# A helical minibinder and its interface with CcmA

The starting design is a 66-residue minibinder that lays two helices against its target, the heme ABC exporter ATP-binding protein CcmA.

Target sequence: MDKMMLELIQVEKTIHRKKLIRPTSFQLKYGHILALSGGNGAGKSTLIRLIAGINKPTKGKIIVDGMELNKNHRLFFNQIGYMPDDFQFQKNLTAGETLTFYAKLKKVKKERVEEVLEKVGLIDSMHKTMGTFSKGMKQRMLLAQAMLAKPPLLILDEPTNGLDPYWVHSFSQMMKEARTNGQTVILSTHDLNVAEEIADEVIFLYEGTVVNKGLISDFNKLGLYKTYQQIFLDMQKTS

Starting design: DDEQLELLVNFIFKLFVIKQDKELTKEEKIDEMKELYEDYKADPEISEETKEEIEIALKAVIKLLN

Folding the sequences together gives this model.
Amino acid sequence: MDKMMLELIQVEKTIHRKKLIRPTSFQLKYGHILALSGGNGAGKSTLIRLIAGINKPTKGKIIVDGMELNKNHRLFFNQIGYMPDDFQFQKNLTAGETLTFYAKLKKVKKERVEEVLEKVGLIDSMHKTMGTFSKGMKQRMLLAQAMLAKPPLLILDEPTNGLDPYWVHSFSQMMKEARTNGQTVILSTHDLNVAEEIADEVIFLYEGTVVNKGLISDFNKLGLYKTYQQIFLDMQKTS
Amino acid sequence: DDEQLELLVNFIFKLFVIKQDKELTKEEKIDEMKELYEDYKADPEISEETKEEIEIALKAVIKLLN
Repeated sequence: MDKMMLELIQVEKTIHRKKLIRPTSFQLKYGHILALSGGNGAGKSTLIRLIAGINKPTKGKIIVDGMELNKNHRLFFNQIGYMPDDFQFQKNLTAGETLTFYAKLKKVKKERVEEVLEKVGLIDSMHKTMGTFSKGMKQRMLLAQAMLAKPPLLILDEPTNGLDPYWVHSFSQMMKEARTNGQTVILSTHDLNVAEEIADEVIFLYEGTVVNKGLISDFNKLGLYKTYQQIFLDMQKTS
Repeated sequence: DDEQLELLVNFIFKLFVIKQDKELTKEEKIDEMKELYEDYKADPEISEETKEEIEIALKAVIKLLN
């Protein structure tokens, strides 16, 4: 009996007649890393937000750790760590103050704040205000915030987008550590090299539709990049 | 209490994620924010006092879309 951290059951999302996510079902096992791949407008951020409980699906259900999402918001507060692709923290707070606020809310020990700042390479900047942070530093803060409570499920929207190779390597090592510690991860990325390095499973999205999915090993023959290009070309021929 | 504050702050966080969505129009964002509000309003673990604060937060964030 395989236990599933995440299950989507015929999930759809429509907003004002826009079909953002067409009927989708899939599962993610405990301790696995799933990469959502696709171009801009493929539905990655929408699907991520649905799984994080930001938006409610129009139809279907999302089950996290055996419990239906959106039925009790307090139960999921520390079960899910969510990193949005962009978010503005309060500019006048320091990085340390910002994470201390979230740590208090999540009932996480104060020592964890410095630990996550060190993990994301921001410990030397912990006394600087968020308003002075570069985009890359703000993204590291978003990951730090998501990691605070050591959540069983991490949901990361474009966690390496626009960041330098050193951070991409550090991020990849953090994900391998999270998997080793039993955490489950779903991330969106357009960087298939990252997905190929760390993911156990990949889902390809095109215009709100899951057009392929499987274990990374199932795609090894051509690599993820060539596989994605072939799927995209095939979809355009049938359009 | 601390649990109700967590719910309120988490709700506000989610509203700002919706606000910053790059693919939705203002009207679509408002509809999504109201749907989230109805979801929280139906949650039995959320006190009536916190539901009032959630409504105030919703109205305030919607005004920021202008």

Binder helix 1 covers a largely hydrophobic surface that includes target Ile54, Phe77, Tyr82, Phe87, Phe101 and Leu105. Helix 2 is more polar, turning acidic side chains toward target Lys13, His16, Lys18 and Lys56. All structures and binding outcomes here come from computation, with no laboratory measurement. Each trial edits the binder and is compared with the parent sequence, the best design up to that point.

## The loops and the start of helix 2

What happens on changing glutamate 45 to aspartate, in the loop after helix 2?

Prediction: Binding stays about the same. Glu45 forms a salt bridge with target Arg74, while the shorter Asp45 still touches the arginine but loses the bridge. That charge pair appears dispensable, and the parent sequence is unchanged.

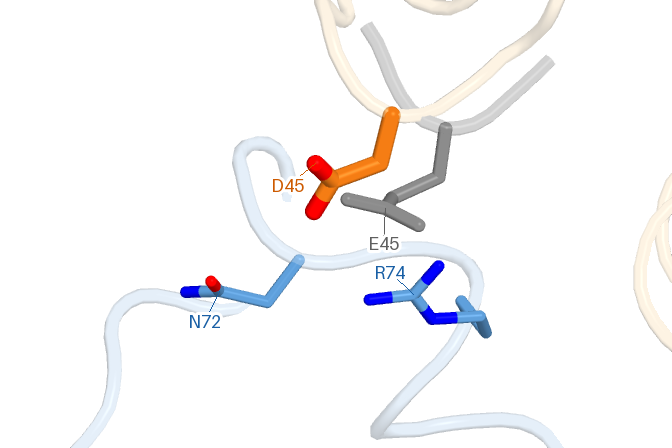
Binder glutamate 45 (gray) to aspartate (orange), with target Asn72 and Arg74 in blue. In every panel, a dashed line is a polar contact in that particular model; some don't hold up in repeat predictions, and the text doesn't count them.

What about glutamate 27 to glycine, early in helix 2?

Prediction: The effect is neutral. Both residues only graze target His16, so removing the side chain probably takes little from the interface.

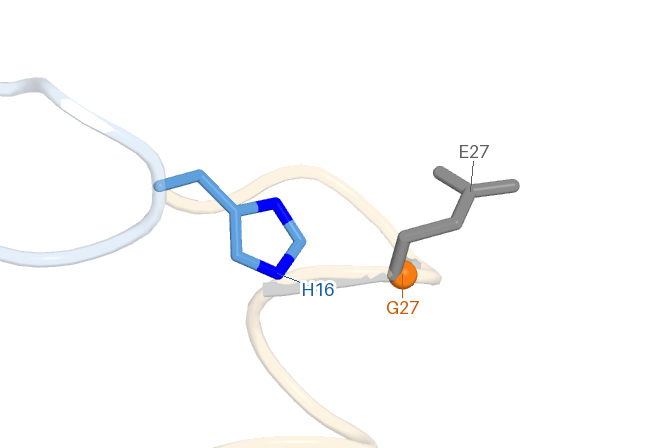
Glutamate 27 to glycine, with target His16.

How does the complex respond to the loop edit lysine 22 to threonine?

Prediction: Its stability hardly shifts. Lys22 brushes target Asp86, whereas Thr22 has no lasting contact with the target. Opposite charges that meet so loosely seem to contribute little.

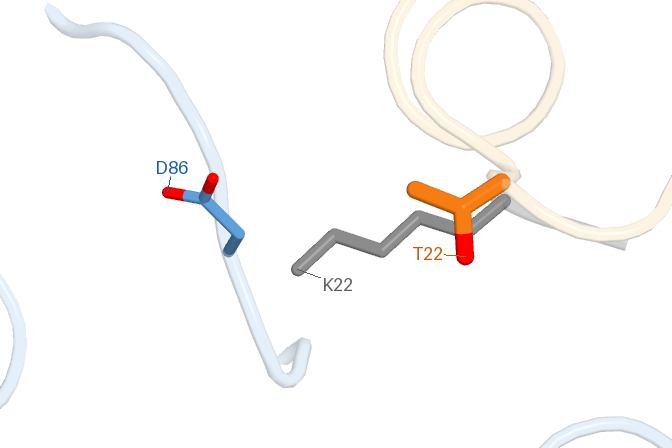
Lysine 22 to threonine, with target Asp86.

What follows from changing glutamate 27 to lysine in helix 2?

Prediction: No clear change is expected. Lys27 rests against target His16 more fully than the glutamate does, while binder Glu6 loses its salt bridge with target Lys107. With glutamate, glycine and lysine faring alike, position 27 shows no evident charge preference.

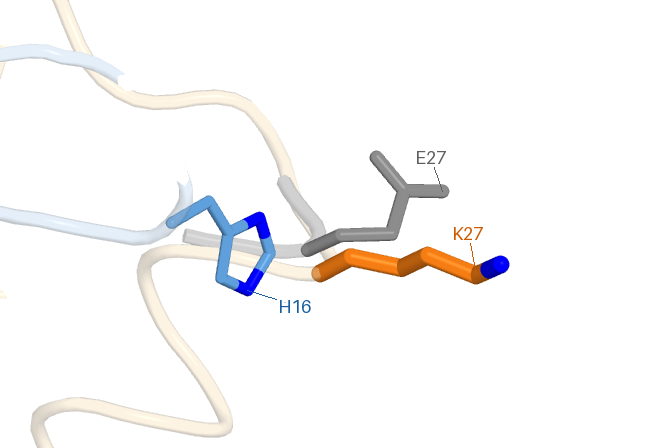
Glutamate 27 to lysine, with target His16.

## Along helix 1

What does changing leucine 5 to asparagine do?

Prediction: The design is level with the parent sequence. Neither side chain holds a steady contact with the target in this comparison, which may be why a polar residue can replace a hydrophobic one.

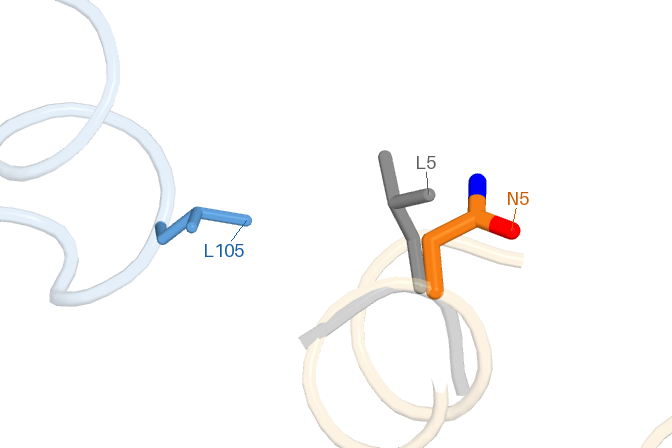
Leucine 5 to asparagine, with target Leu105.

What is the effect of glutamate 6 to aspartate?

Prediction: Binding is essentially unchanged. Asp6 keeps the contact with target Phe77 and the salt bridge with target Lys107, but no longer reaches target Leu105. Binder Glu3 also loses its close fit against target Arg74, at no evident cost.

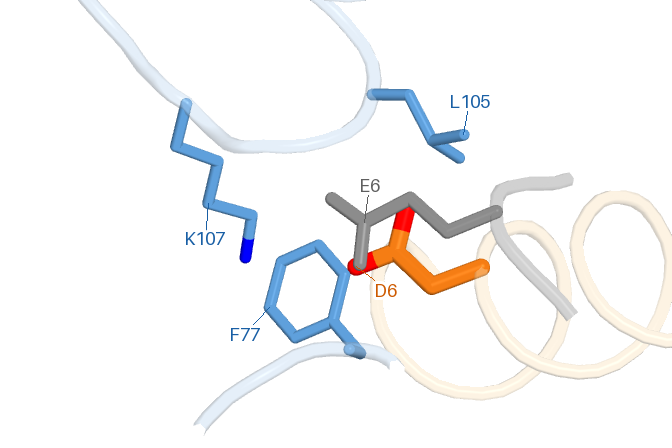
Glutamate 6 to aspartate, with target Phe77, Leu105 and Lys107.

How does asparagine 10 to alanine fare?

Prediction: This edit is predicted to stabilize the complex, and Ala10 enters the parent sequence. Asn10 lies against target Phe77, while Ala10 meets both Phe76 and Phe77. Binder Phe13 also gains contact with target Phe76, and binder Asp43 forms a hydrogen bond with target His73.

A polar amide is costly to bury beside aromatic rings, so a small methyl group plausibly suits this patch better and lets the helix settle. Alanine's strong tendency to form helices may help too.

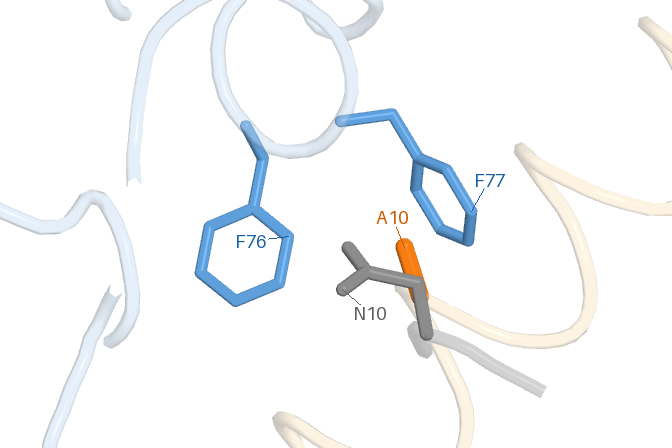
Asparagine 10 to alanine, with target Phe76 and Phe77.

## The connecting loop and the far end of helix 2

What happens with lysine 22 to alanine, in the loop between the helices?

Prediction: The effect is neutral. The faint contact with target Asp86 disappears, and binder Leu24 parts from target Ile15. Like the threonine trial, this suggests that the loop does not need a positive charge here.

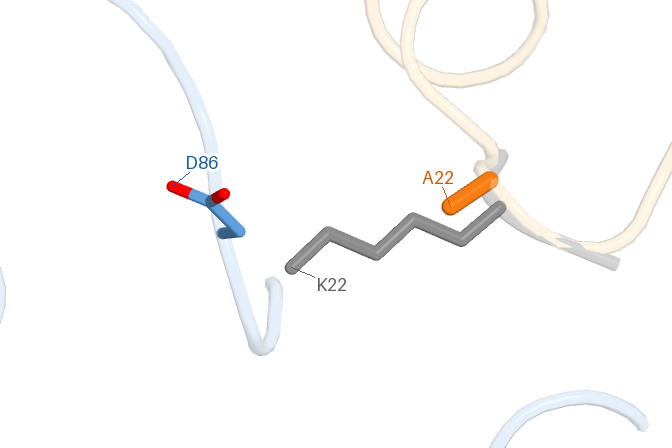
Lysine 22 to alanine, with target Asp86.

What does tyrosine 40 to phenylalanine do in helix 2?

Prediction: The complex is about as stable as before. The ring still leans on target His73, so the tyrosine hydroxyl seems unnecessary. Hydrogen bonding to that histidine passes from binder Asp43 to Asp39, and binder Gln20 meets target Gln88. Binder Ala10 and Leu24 lose touch with target Phe76 and Ile15, respectively.

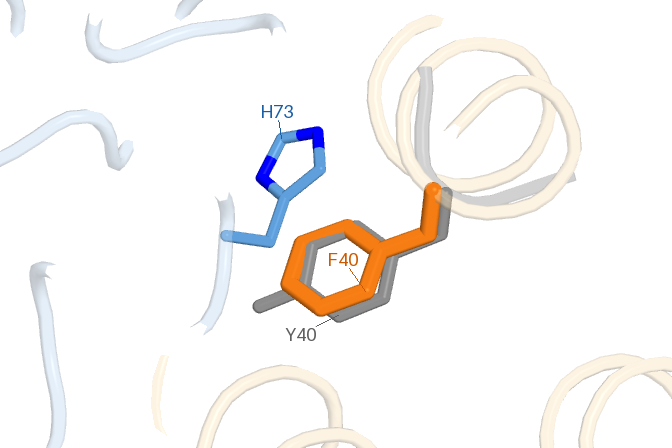
Tyrosine 40 to phenylalanine, with target His73.

And the neighboring edit, aspartate 39 to asparagine?

Prediction: There is no net change. Asn39 stays against target Lys56 but gives up the salt bridge, instead forming hydrogen bonds with target His73 and the backbone of target Asn70. Binder Gln20 also gains contact with target Gln88. The new interactions may roughly offset the lost charge pair.

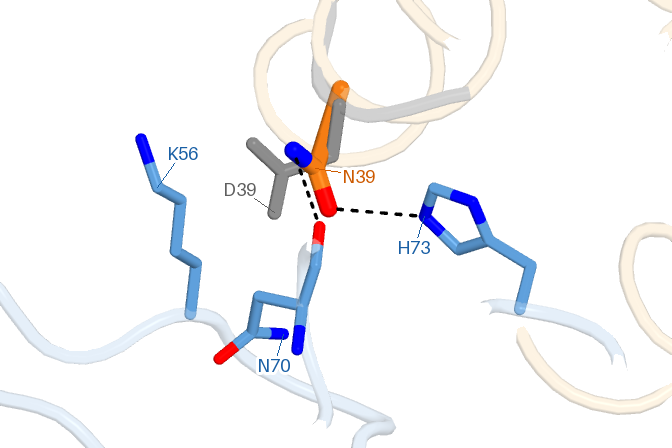
Aspartate 39 to asparagine, with target Lys56, Asn70 and His73.

How does the complex respond to tyrosine 40 to glutamate?

Prediction: The predicted effect is negative, so Tyr40 stays. Glu40 still contacts target His73, and binder Asp39 gains a hydrogen bond to it, but binder Lys14 loses its hydrogen bond to the backbone of target Gly53.

Since phenylalanine is tolerated, the likely loss is the aromatic ring, which offers the histidine a broad, uncharged surface. Another carboxylate near binder Asp39 and Asp43 may also crowd like charges together.

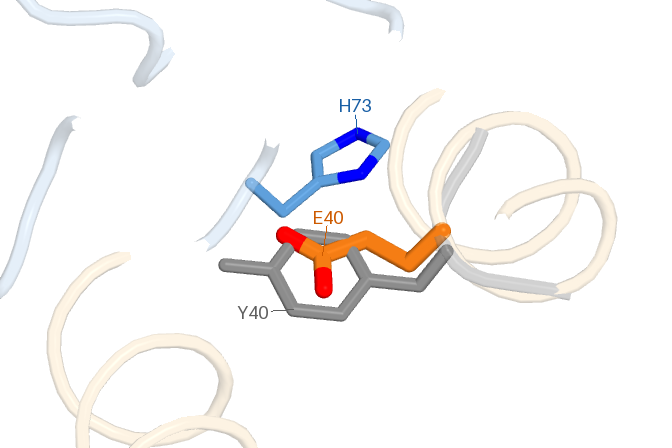
Tyrosine 40 to glutamate, with target His73.

## The first turn of helix 1

What follows from glutamate 3 to tryptophan?

Prediction: Binding is comparable to that of the parent sequence. Trp3 lies along target Arg74, as Glu3 does, but cannot form the salt bridge. Aromatic rings can interact favorably with arginine, which might compensate.

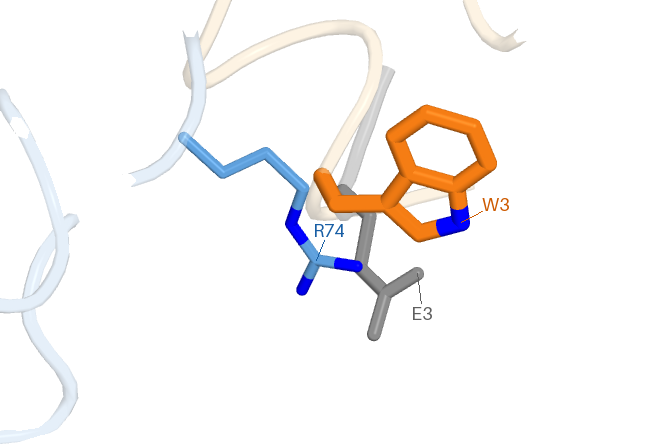
Glutamate 3 to tryptophan, with target Arg74.

What about aspartate 2 to asparagine?

Prediction: The edit makes no appreciable difference. Either residue only skims target Lys107 in this comparison, so removing the negative charge probably sacrifices little.

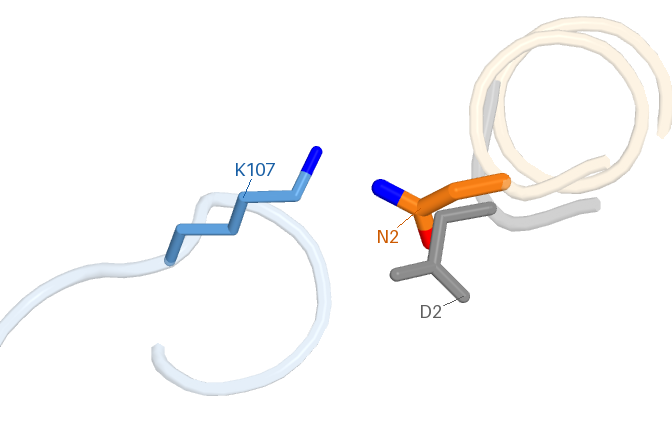
Aspartate 2 to asparagine, with target Lys107.

## Both helices and the loop between them

What is the effect of aspartate 21 to tyrosine, just after helix 1?

Prediction: Stability holds steady. The salt bridge with target Arg49 is lost, but Tyr21 settles against target Arg49 and Asn55 and forms a hydrogen bond with the latter. This looks like an even exchange.

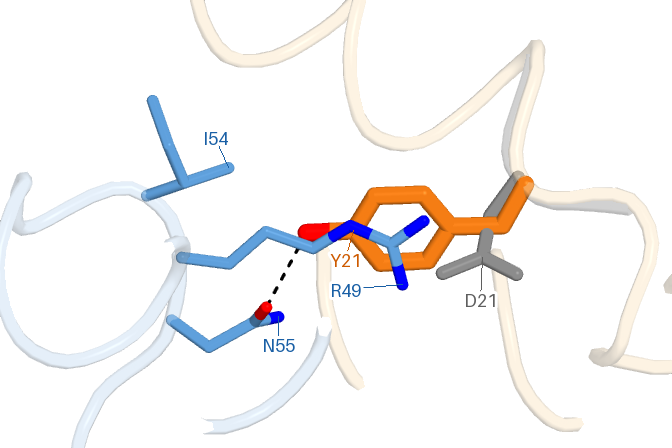
Aspartate 21 to tyrosine, with target Arg49, Ile54 and Asn55.

How does glutamate 32 to tryptophan fare in helix 2?

Prediction: The edit is predicted to destabilize the complex and is not carried forward. Glu32 forms a salt bridge with target Lys13, makes a hydrogen bond to target Asn55 and touches target Ile15. Trp32 spreads across these residues and target Leu20 and Arg49, but loses the polar interactions. Elsewhere, binder Lys22 meets target Asp86, while binder Leu24 and Glu28 pull away from target Ile15 and His16, respectively.

This polar, positively charged site appears to suit a carboxylate, and wider contact from a bulky ring does not make up for its removal.

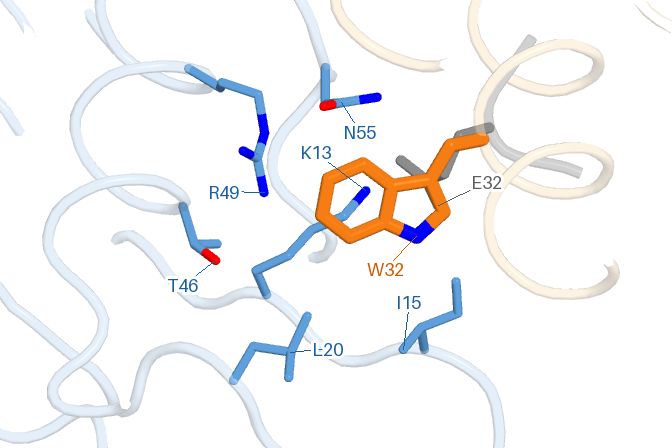
Glutamate 32 to tryptophan, with target Lys13, Ile15, Leu20, Thr46, Arg49 and Asn55.

What happens with glutamate 23 to tyrosine, in the connecting loop?

Prediction: The effect is neutral. Both side chains make only glancing contact with target Lys18. A salt bridge appears between binder Lys22 and target Asp86, but brings no evident benefit.

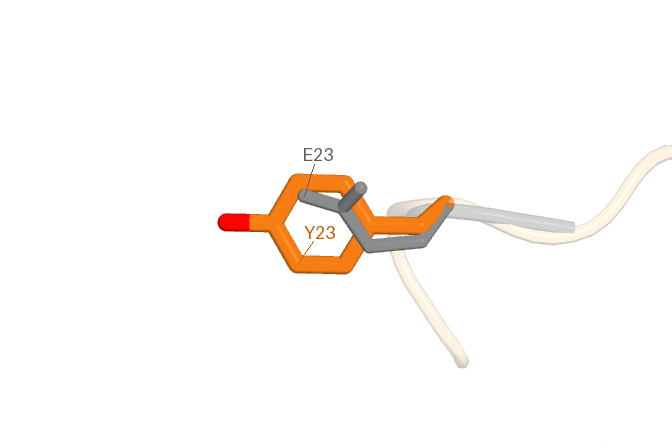
Glutamate 23 to tyrosine, with no target residue near enough to be drawn.

What does leucine 7 to phenylalanine do in helix 1?

Prediction: The predicted effect is positive, and Phe7 joins the parent sequence. Like the leucine, it sits against target His73 and Arg74. Binder Glu6 gains contact with target Leu105 and binder Gln20 with target Gln88, while binder Glu3 fits less closely against target Arg74.

Position 7 keeps the same partners, so the contacts alone do not settle the cause. A flat ring may match the planar histidine and arginine groups better than a branched side chain does.

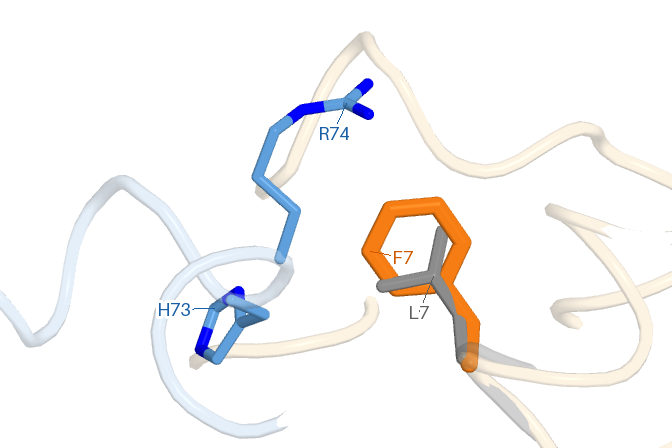
Leucine 7 to phenylalanine, with target His73 and Arg74.

## The whole interface

The best design overall carries asparagine 10 to alanine and leucine 7 to phenylalanine. It is predicted to bind better than the starting design, and its interface is modelled with confidence.

Final design: DDEQLEFLVAFIFKLFVIKQDKELTKEEKIDEMKELYEDYKADPEISEETKEEIEIALKAVIKLLN

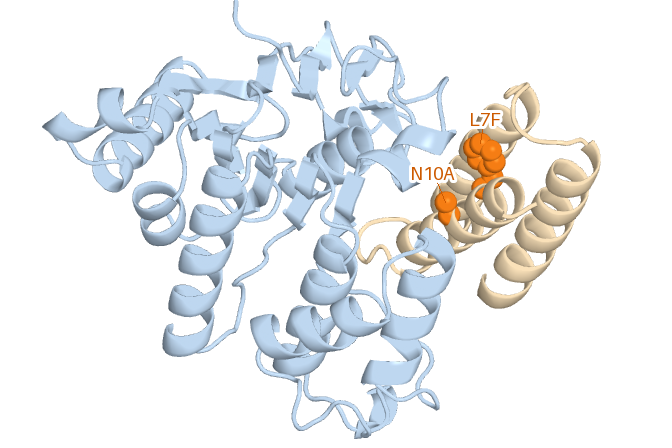
The final complex, with the target in pale blue, the binder in pale orange and the edited binder side chains, Phe7 and Ala10, as orange spheres.

What does CcmA want from a binder?

The predictions favor a helix with a closely fitting nonpolar face: small alanine at binder position 10 beside target Phe76, and aromatic phenylalanine at position 7 against target His73 and Arg74. Binder Val9, Phe13, Phe16, Val17 and Ile18 complete that face in the model, although no trial tests them.

On helix 2, they favor an aromatic ring at position 40, either tyrosine or phenylalanine, and glutamate at position 32 to pair with target Lys13 and Asn55. The choices to avoid are a polar amide at 10, a carboxylate at 40 and a bulky tryptophan at 32.

Binder positions 2, 5, 6, 22, 23 and 27 tolerate the edits tried, and the salt bridges at 3, 21, 39 and 45 can each be traded for other contacts with little predicted change. A charge pair or a larger contact area is therefore no guarantee of a gain, and the predictions favor side chains whose shape and polarity match the patch they face.